Biochemist: The target is AdhR, a helix-turn-helix transcriptional regulator: MTIKEVSERFDLSADTLRYYERIGLIPRVPRNKSGVRDYDEESCQWVQLIKCMRKAGVQIEALIEYVALYRQGDDTVDARRDILAEQRNRLIERMEDMQAALERLNGKIERYDQGLMRSSSGQ
The starting minibinder is: GIDLDALSDDELEALFDEIHAPYEAYAKANPPEDAEPEPDDIEDLPLVTQRYWRQMDAILAVLEANRQ

Predicted structure:
Amino acid sequence: MTIKEVSERFDLSADTLRYYERIGLIPRVPRNKSGVRDYDEESCQWVQLIKCMRKAGVQIEALIEYVALYRQGDDTVDARRDILAEQRNRLIERMEDMQAALERLNGKIERYDQGLMRSSSGQ
Amino acid sequence: GIDLDALSDDELEALFDEIHAPYEAYAKANPPEDAEPEPDDIEDLPLVTQRYWRQMDAILAVLEANRQ
Repeated sequence: MTIKEVSERFDLSADTLRYYERIGLIPRVPRNKSGVRDYDEESCQWVQLIKCMRKAGVQIEALIEYVALYRQGDDTVDARRDILAEQRNRLIERMEDMQAALERLNGKIERYDQGLMRSSSGQ
Repeated sequence: GIDLDALSDDELEALFDEIHAPYEAYAKANPPEDAEPEPDDIEDLPLVTQRYWRQMDAILAVLEANRQ
């Protein structure tokens, strides 16, 4: 797949795809005979994974390290797992904080609804 | 401008996303032409893109240094 096709499929700009490759957020993409990027199935799977992880708020430095370790082979399996586990724990903490904020917001909205209903009834 | 060394890792990560998001919107609105040669380095990119990449590179450099 060309970078334009990948850009459209995954809803990422071509500049973002080049930048991700440059900084090691995705592994180097194969080039065809003309020197143009030719995304294979593995490259597309990496684009999808990184897009999902970044959208979930996984730290960019953690993902860069993960990709670098993955490319080193089987000796890094435990280190890779540890990076993912740390990011999982951070995500759980953010989800708990978001849940608490949501409950506070819902409580405030409920008080306004009760006040709006009384104001409508009394006035 | 901003003193990146004064920011925590969480603030640096947030700043990366705050800079990247509006650039991504711009880049989607201004896609490159088909069949153009792939740029080999940052100096081949438009000046606005070069400035944006340099800002993000600076943030990543501090994050990397902090993880050492």
How does it sit?

Structural biologist: Every structure and outcome here is a computed prediction, with no assay behind it. The binder has two helices joined by a long loop. Its first helix runs past target R54, I60 and T16, the loop reaches target R18 and R37, and the second helix covers target Y19, R22 and E61.

Biochemist: Would the L63H mutant bind less well than the starting design?

Structural biologist: Yes, far less well, by prediction. Histidine rests against target E61 in the second helix, as leucine does, while binder E64 now comes close to that same acid. Repulsion may contribute, but the contacts hardly explain so large a loss.

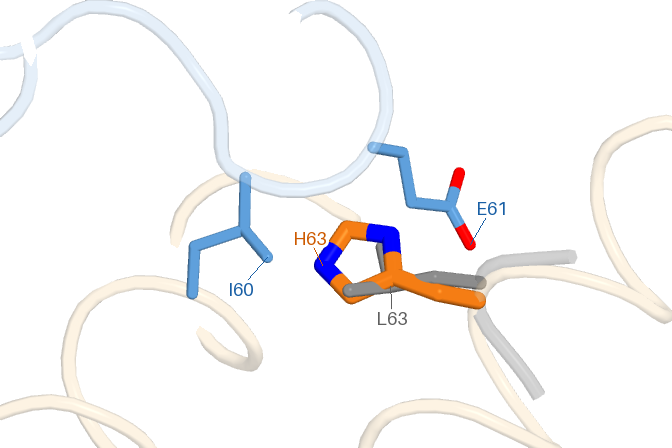
L63H beside target I60 and E61, with the old side chain gray, the new one orange and target residues blue. In every panel, a dashed line is a polar contact in that particular model; the text goes by what most predictions agree on, which may be fewer bonds.

Biochemist: Does E13D with R67E improve binding over the incumbent, our best design so far?

Structural biologist: No, predicted binding is on a par, so the incumbent stays. In the first helix, the shorter D13 keeps the salt bridge to target R54 and the hydrogen bond to the I60 backbone, but loses the one to E61. In the second, E67 gives up a salt bridge and faces like charges at target E61 and E65, at surprisingly little net cost.

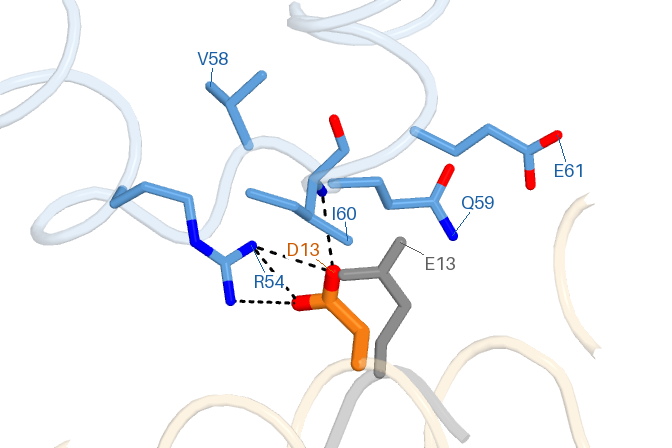
E13D with target R54, Q59, I60 and E61.

Biochemist: Should L63D be avoided?

Structural biologist: Yes, predicted binding drops. Aspartate still touches target E61, and binder E64 again approaches it. Extra acid beside a glutamate probably fits poorly, despite new contacts from binder A27 and R67.

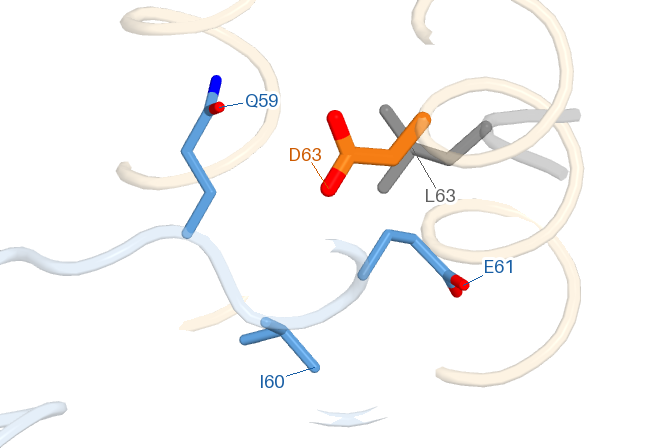
L63D near target Q59, I60 and E61.

Biochemist: Is E13S with D57K predicted to be the better binder?

Structural biologist: No, predicted far worse, and the mutant cannot be placed reliably on the target. The substitutions remove the acids that pair with target R54 and R22, and lysine in the second helix could repel R22. Their shares of the loss cannot be separated.

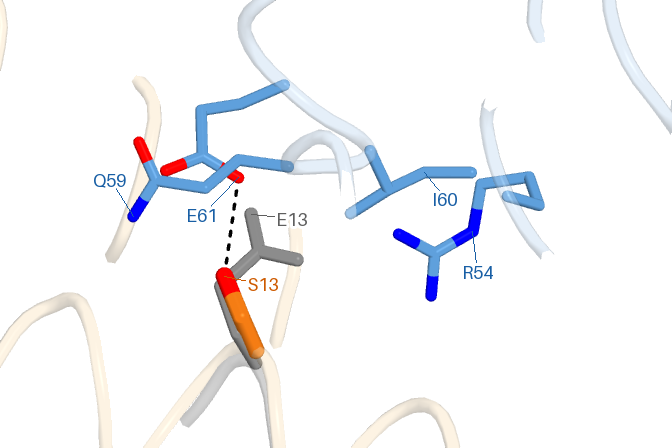
E13S with target R54, Q59, I60 and E61.

Biochemist: Does E36D represent an improvement?

Structural biologist: Yes, a predicted improvement, and it becomes the incumbent. The loop's E36 makes no lasting contact, whereas D36 nestles against target I3, salt-bridges R37 and hydrogen-bonds to its backbone. Binder E38 lets go of R37, while P37 and D40 engage target R18. The shorter acid seems to seat the loop better.

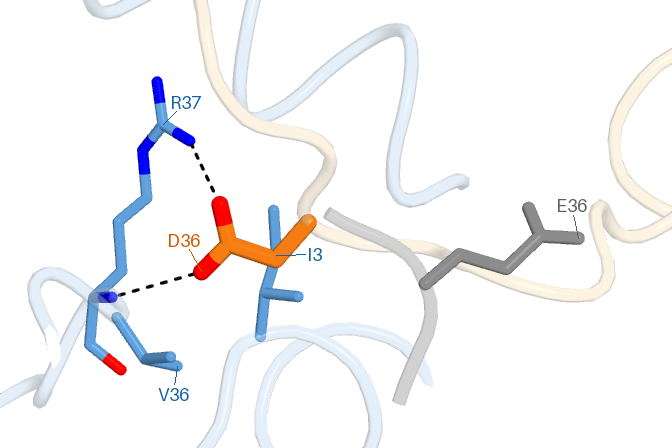
E36D with target I3, V36 and R37, the old binder laid onto the new pose.

Biochemist: Would you keep D36M or drop it?

Structural biologist: Drop it; predicted binding suffers. Methionine has no charge to offer target R37 and finds no stable partner. Binder E38 returns to R37, and P37 and D40 release target R18.

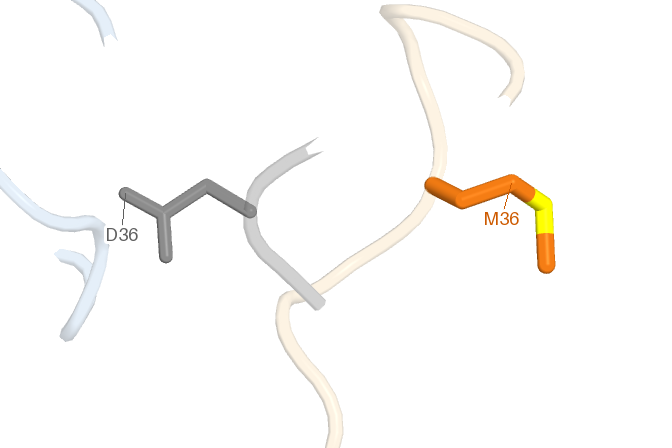
D36M, the old binder laid onto the new pose, with no target residue close enough to draw.

Biochemist: Would A27S bind less well than the incumbent?

Structural biologist: No, it is expected to bind better, so it joins D36. Serine, like alanine, only grazes target S13 and D15 from the first helix. Elsewhere, binder H20 moves from target T16 to hydrogen-bond with Y20, binder Y23 switches to the backbone of target D15, and binder E13 loses its salt bridge to R54. Any benefit looks indirect.

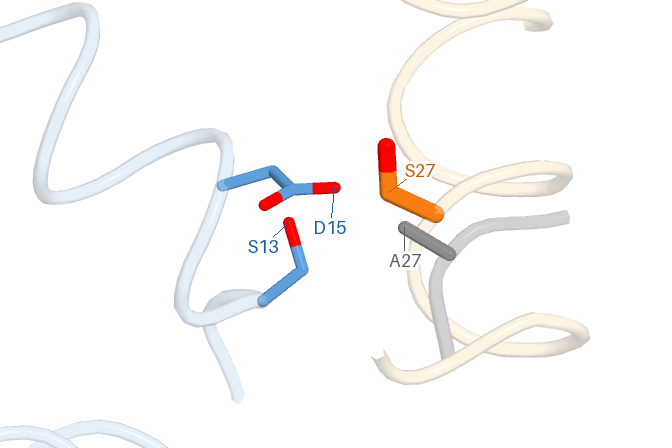
A27S near target S13 and D15.

Biochemist: Does A35P improve binding?

Structural biologist: No, modelled binding is level, and it is set aside. Alanine in this loop position brushes target I3, A14 and R18. Proline settles against I3, apparently without net benefit.

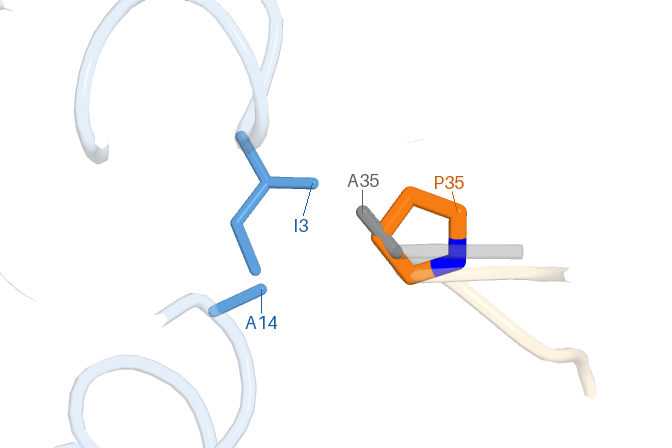
A35P with target I3 and A14.

Biochemist: Should L63Y be avoided?

Structural biologist: Yes, binding is predicted to fall. Tyrosine keeps the contact with target E61 and adds a hydrogen bond to Q59. However, binder D10, E13 and H20 lose hydrogen bonds to target Q59, E61 and Y20, respectively. The bulky ring may disturb more than it adds.

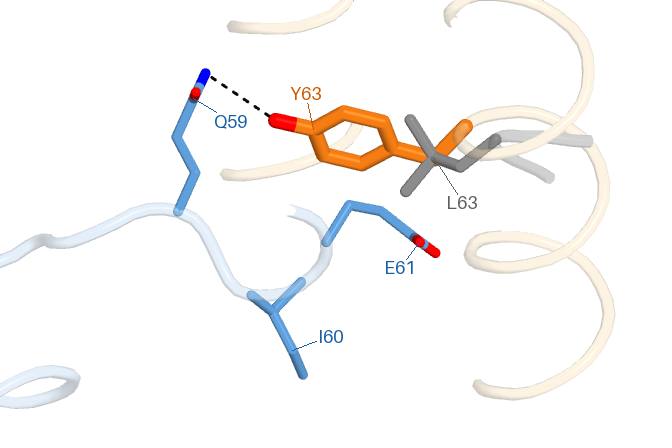
L63Y beside target Q59, I60 and E61.

Biochemist: Is F16A with R67L predicted to be the better binder?

Structural biologist: No, predicted far worse. F16, in the first helix, lies against target I60, which alanine scarcely reaches. L67 touches target E61 but cannot keep arginine's salt bridge to it. I suspect the lost hydrophobic contact, since the earlier mutant containing R67E is tolerated, but neither substitution is isolated.

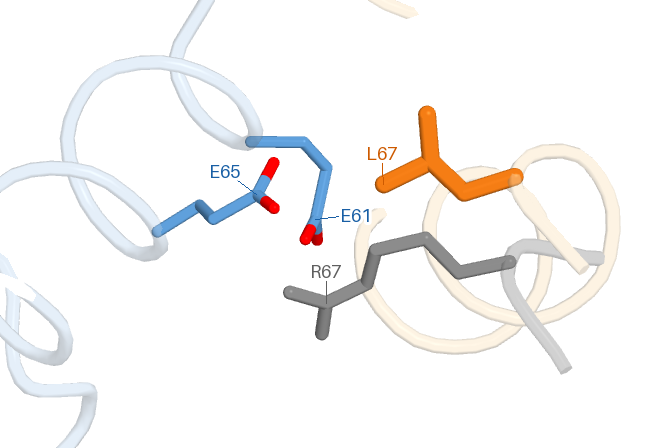
R67L with target E61 and E65.

Biochemist: Is D36T an improvement?

Structural biologist: No, a predicted regression. Threonine only skims target R18 and V36, giving up aspartate's hold on I3 and R37, and binder P37 leaves R18. A small polar side chain apparently cannot replace the carboxylate.

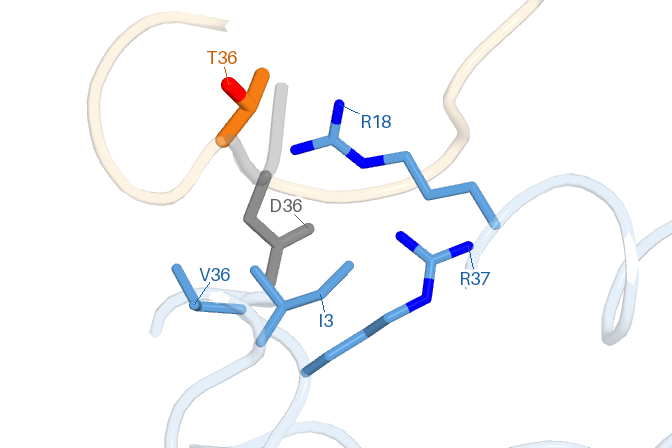
D36T with target I3, R18, V36 and R37.

Biochemist: Keep or drop D36K with P37E?

Structural biologist: Drop it; computed binding weakens. Both new loop residues make only glancing contact with target R18. The grip of position 36 on target I3 and R37 is gone, as is binder D40's salt bridge to R18. Lysine probably suits these arginines poorly, though losing proline may also matter.

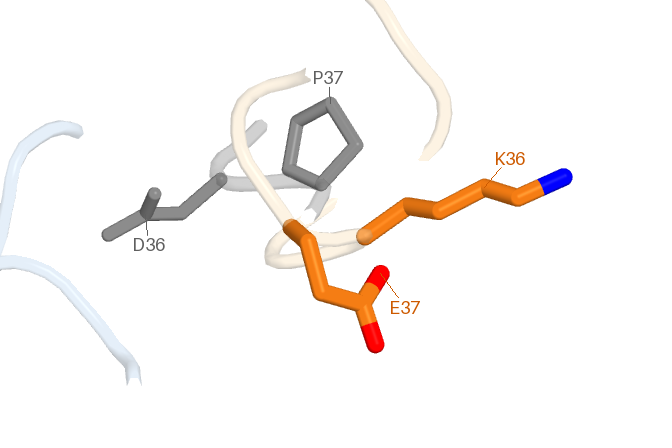
D36K and P37E, the old binder laid onto the new pose, with no target residue close enough to draw.

Biochemist: Would E13W with P32R bind less well?

Structural biologist: Yes, much less well in the prediction. Tryptophan leans on target I60 and E61 without glutamate's hydrogen bonds to their backbone. In the loop, where proline just reaches target D15, R32 salt-bridges it but sits near the like-charged R18. Binder D36 also loses part of its hold. Either substitution could be responsible.

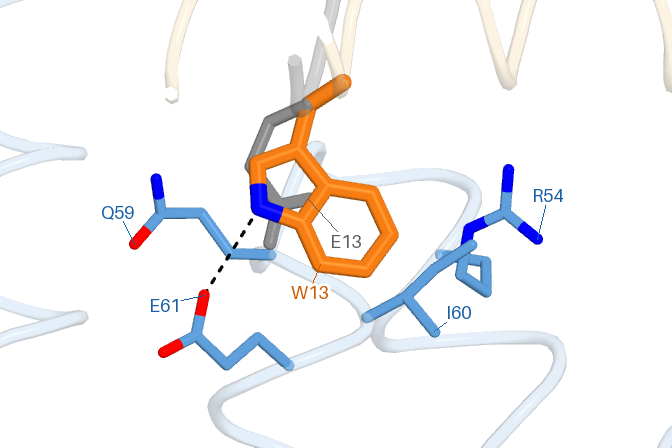
E13W with target R54, Q59, I60 and E61.

Biochemist: Does H20F with A35P improve on the incumbent?

Structural biologist: Yes, predicted binding improves, and both carry forward. In the first helix, phenylalanine gives up histidine's hydrogen bond to target Y20 but fits against both Y20 and T16, and binder Y23 gains a hydrogen bond to T16. P35 again meets target I3. Since A35P alone is neutral, H20F probably supplies the gain, perhaps through broader nonpolar contact.

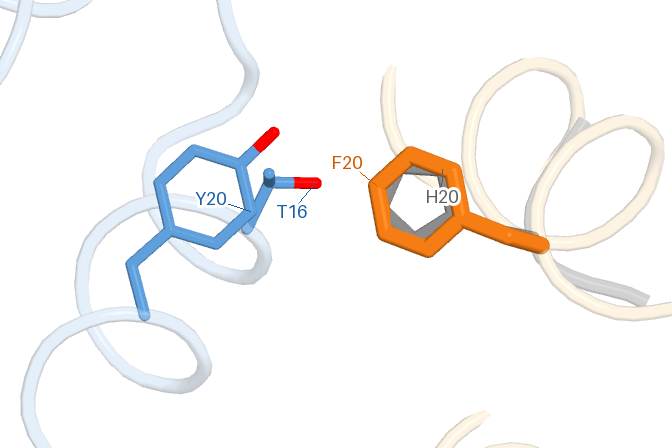
H20F with target T16 and Y20.

Biochemist: Should F16L be avoided?

Structural biologist: Yes, expected binding declines. Leucine still reaches target I60, but binder F20 shifts from target T16 toward Y19 and I60, and binder Y23 and D10 lose hydrogen bonds to target T16 and Q59. The larger ring at 16 may keep its neighbors in place.

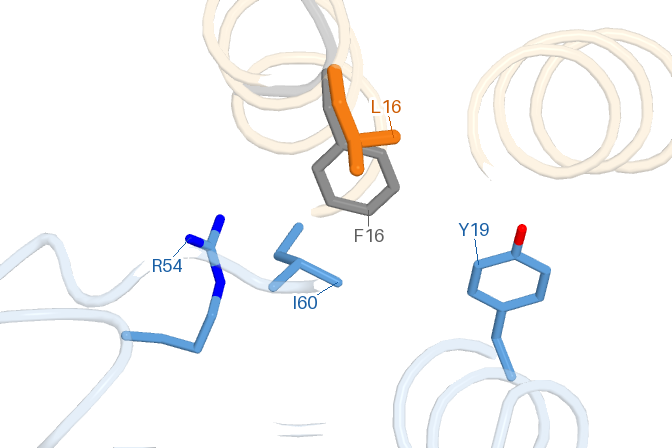
F16L with target Y19, R54 and I60.

Biochemist: Is D57Q with L63K predicted to be the better binder?

Structural biologist: No, predicted worse. Q57 preserves the hydrogen bond to target Y19 but loses the salt bridge to R22. K63 gains one with target E61, while binder L60 loses touch with target I64. The new charge pair seems insufficient, though either substitution may contribute to the loss.

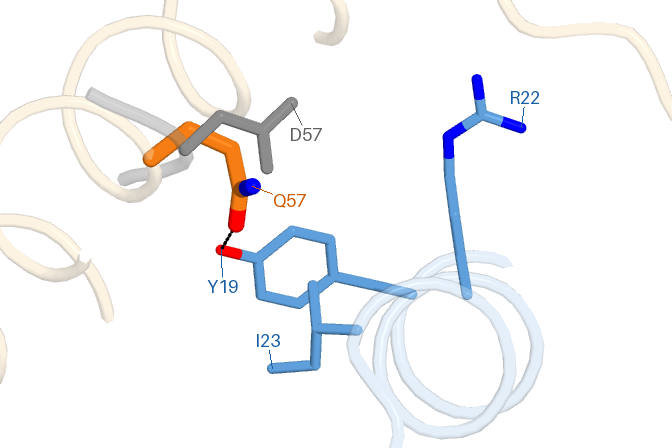
D57Q with target Y19, R22 and I23.

Biochemist: Which design comes out best overall?

Structural biologist: The one carrying H20F, A27S, A35P and E36D, predicted to bind far better than the start, with a confidently modelled interface: GIDLDALSDDELEALFDEIFAPYEAYSKANPPEDPDPEPDDIEDLPLVTQRYWRQMDAILAVLEANRQ

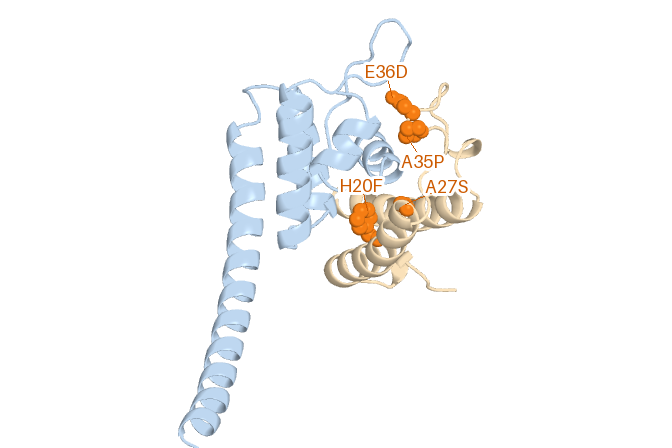
The final complex, target pale blue and binder pale orange, with side chains that differ from the start as orange spheres.

Biochemist: So what does this target want from a binder?

Structural biologist: The predictions favor a nonpolar center flanked by well-placed acids. Binder F16 and L60 cover target I60, F20 meets target T16 and Y20, and W53 and M56 lie against target Y19, although positions 53, 56 and 60 are never varied. Phenylalanine is preferred at 16 and 20, serine at 27 and leucine at 63.

Around that center, the clearest preference is for aspartate at binder position 36, which holds target R37. Binder D10, D17, D40 and D57 pair with target R90, R54, R18 and R22, respectively, and an acid at 13 hydrogen-bonds to the backbone around target I60. Position 35 accepts alanine or proline.

The predictions argue against shrinking F16, replacing D36, or putting histidine, aspartate or tyrosine at 63. They also disfavor removing the acids at 13 and 57, though that evidence comes only from double mutants.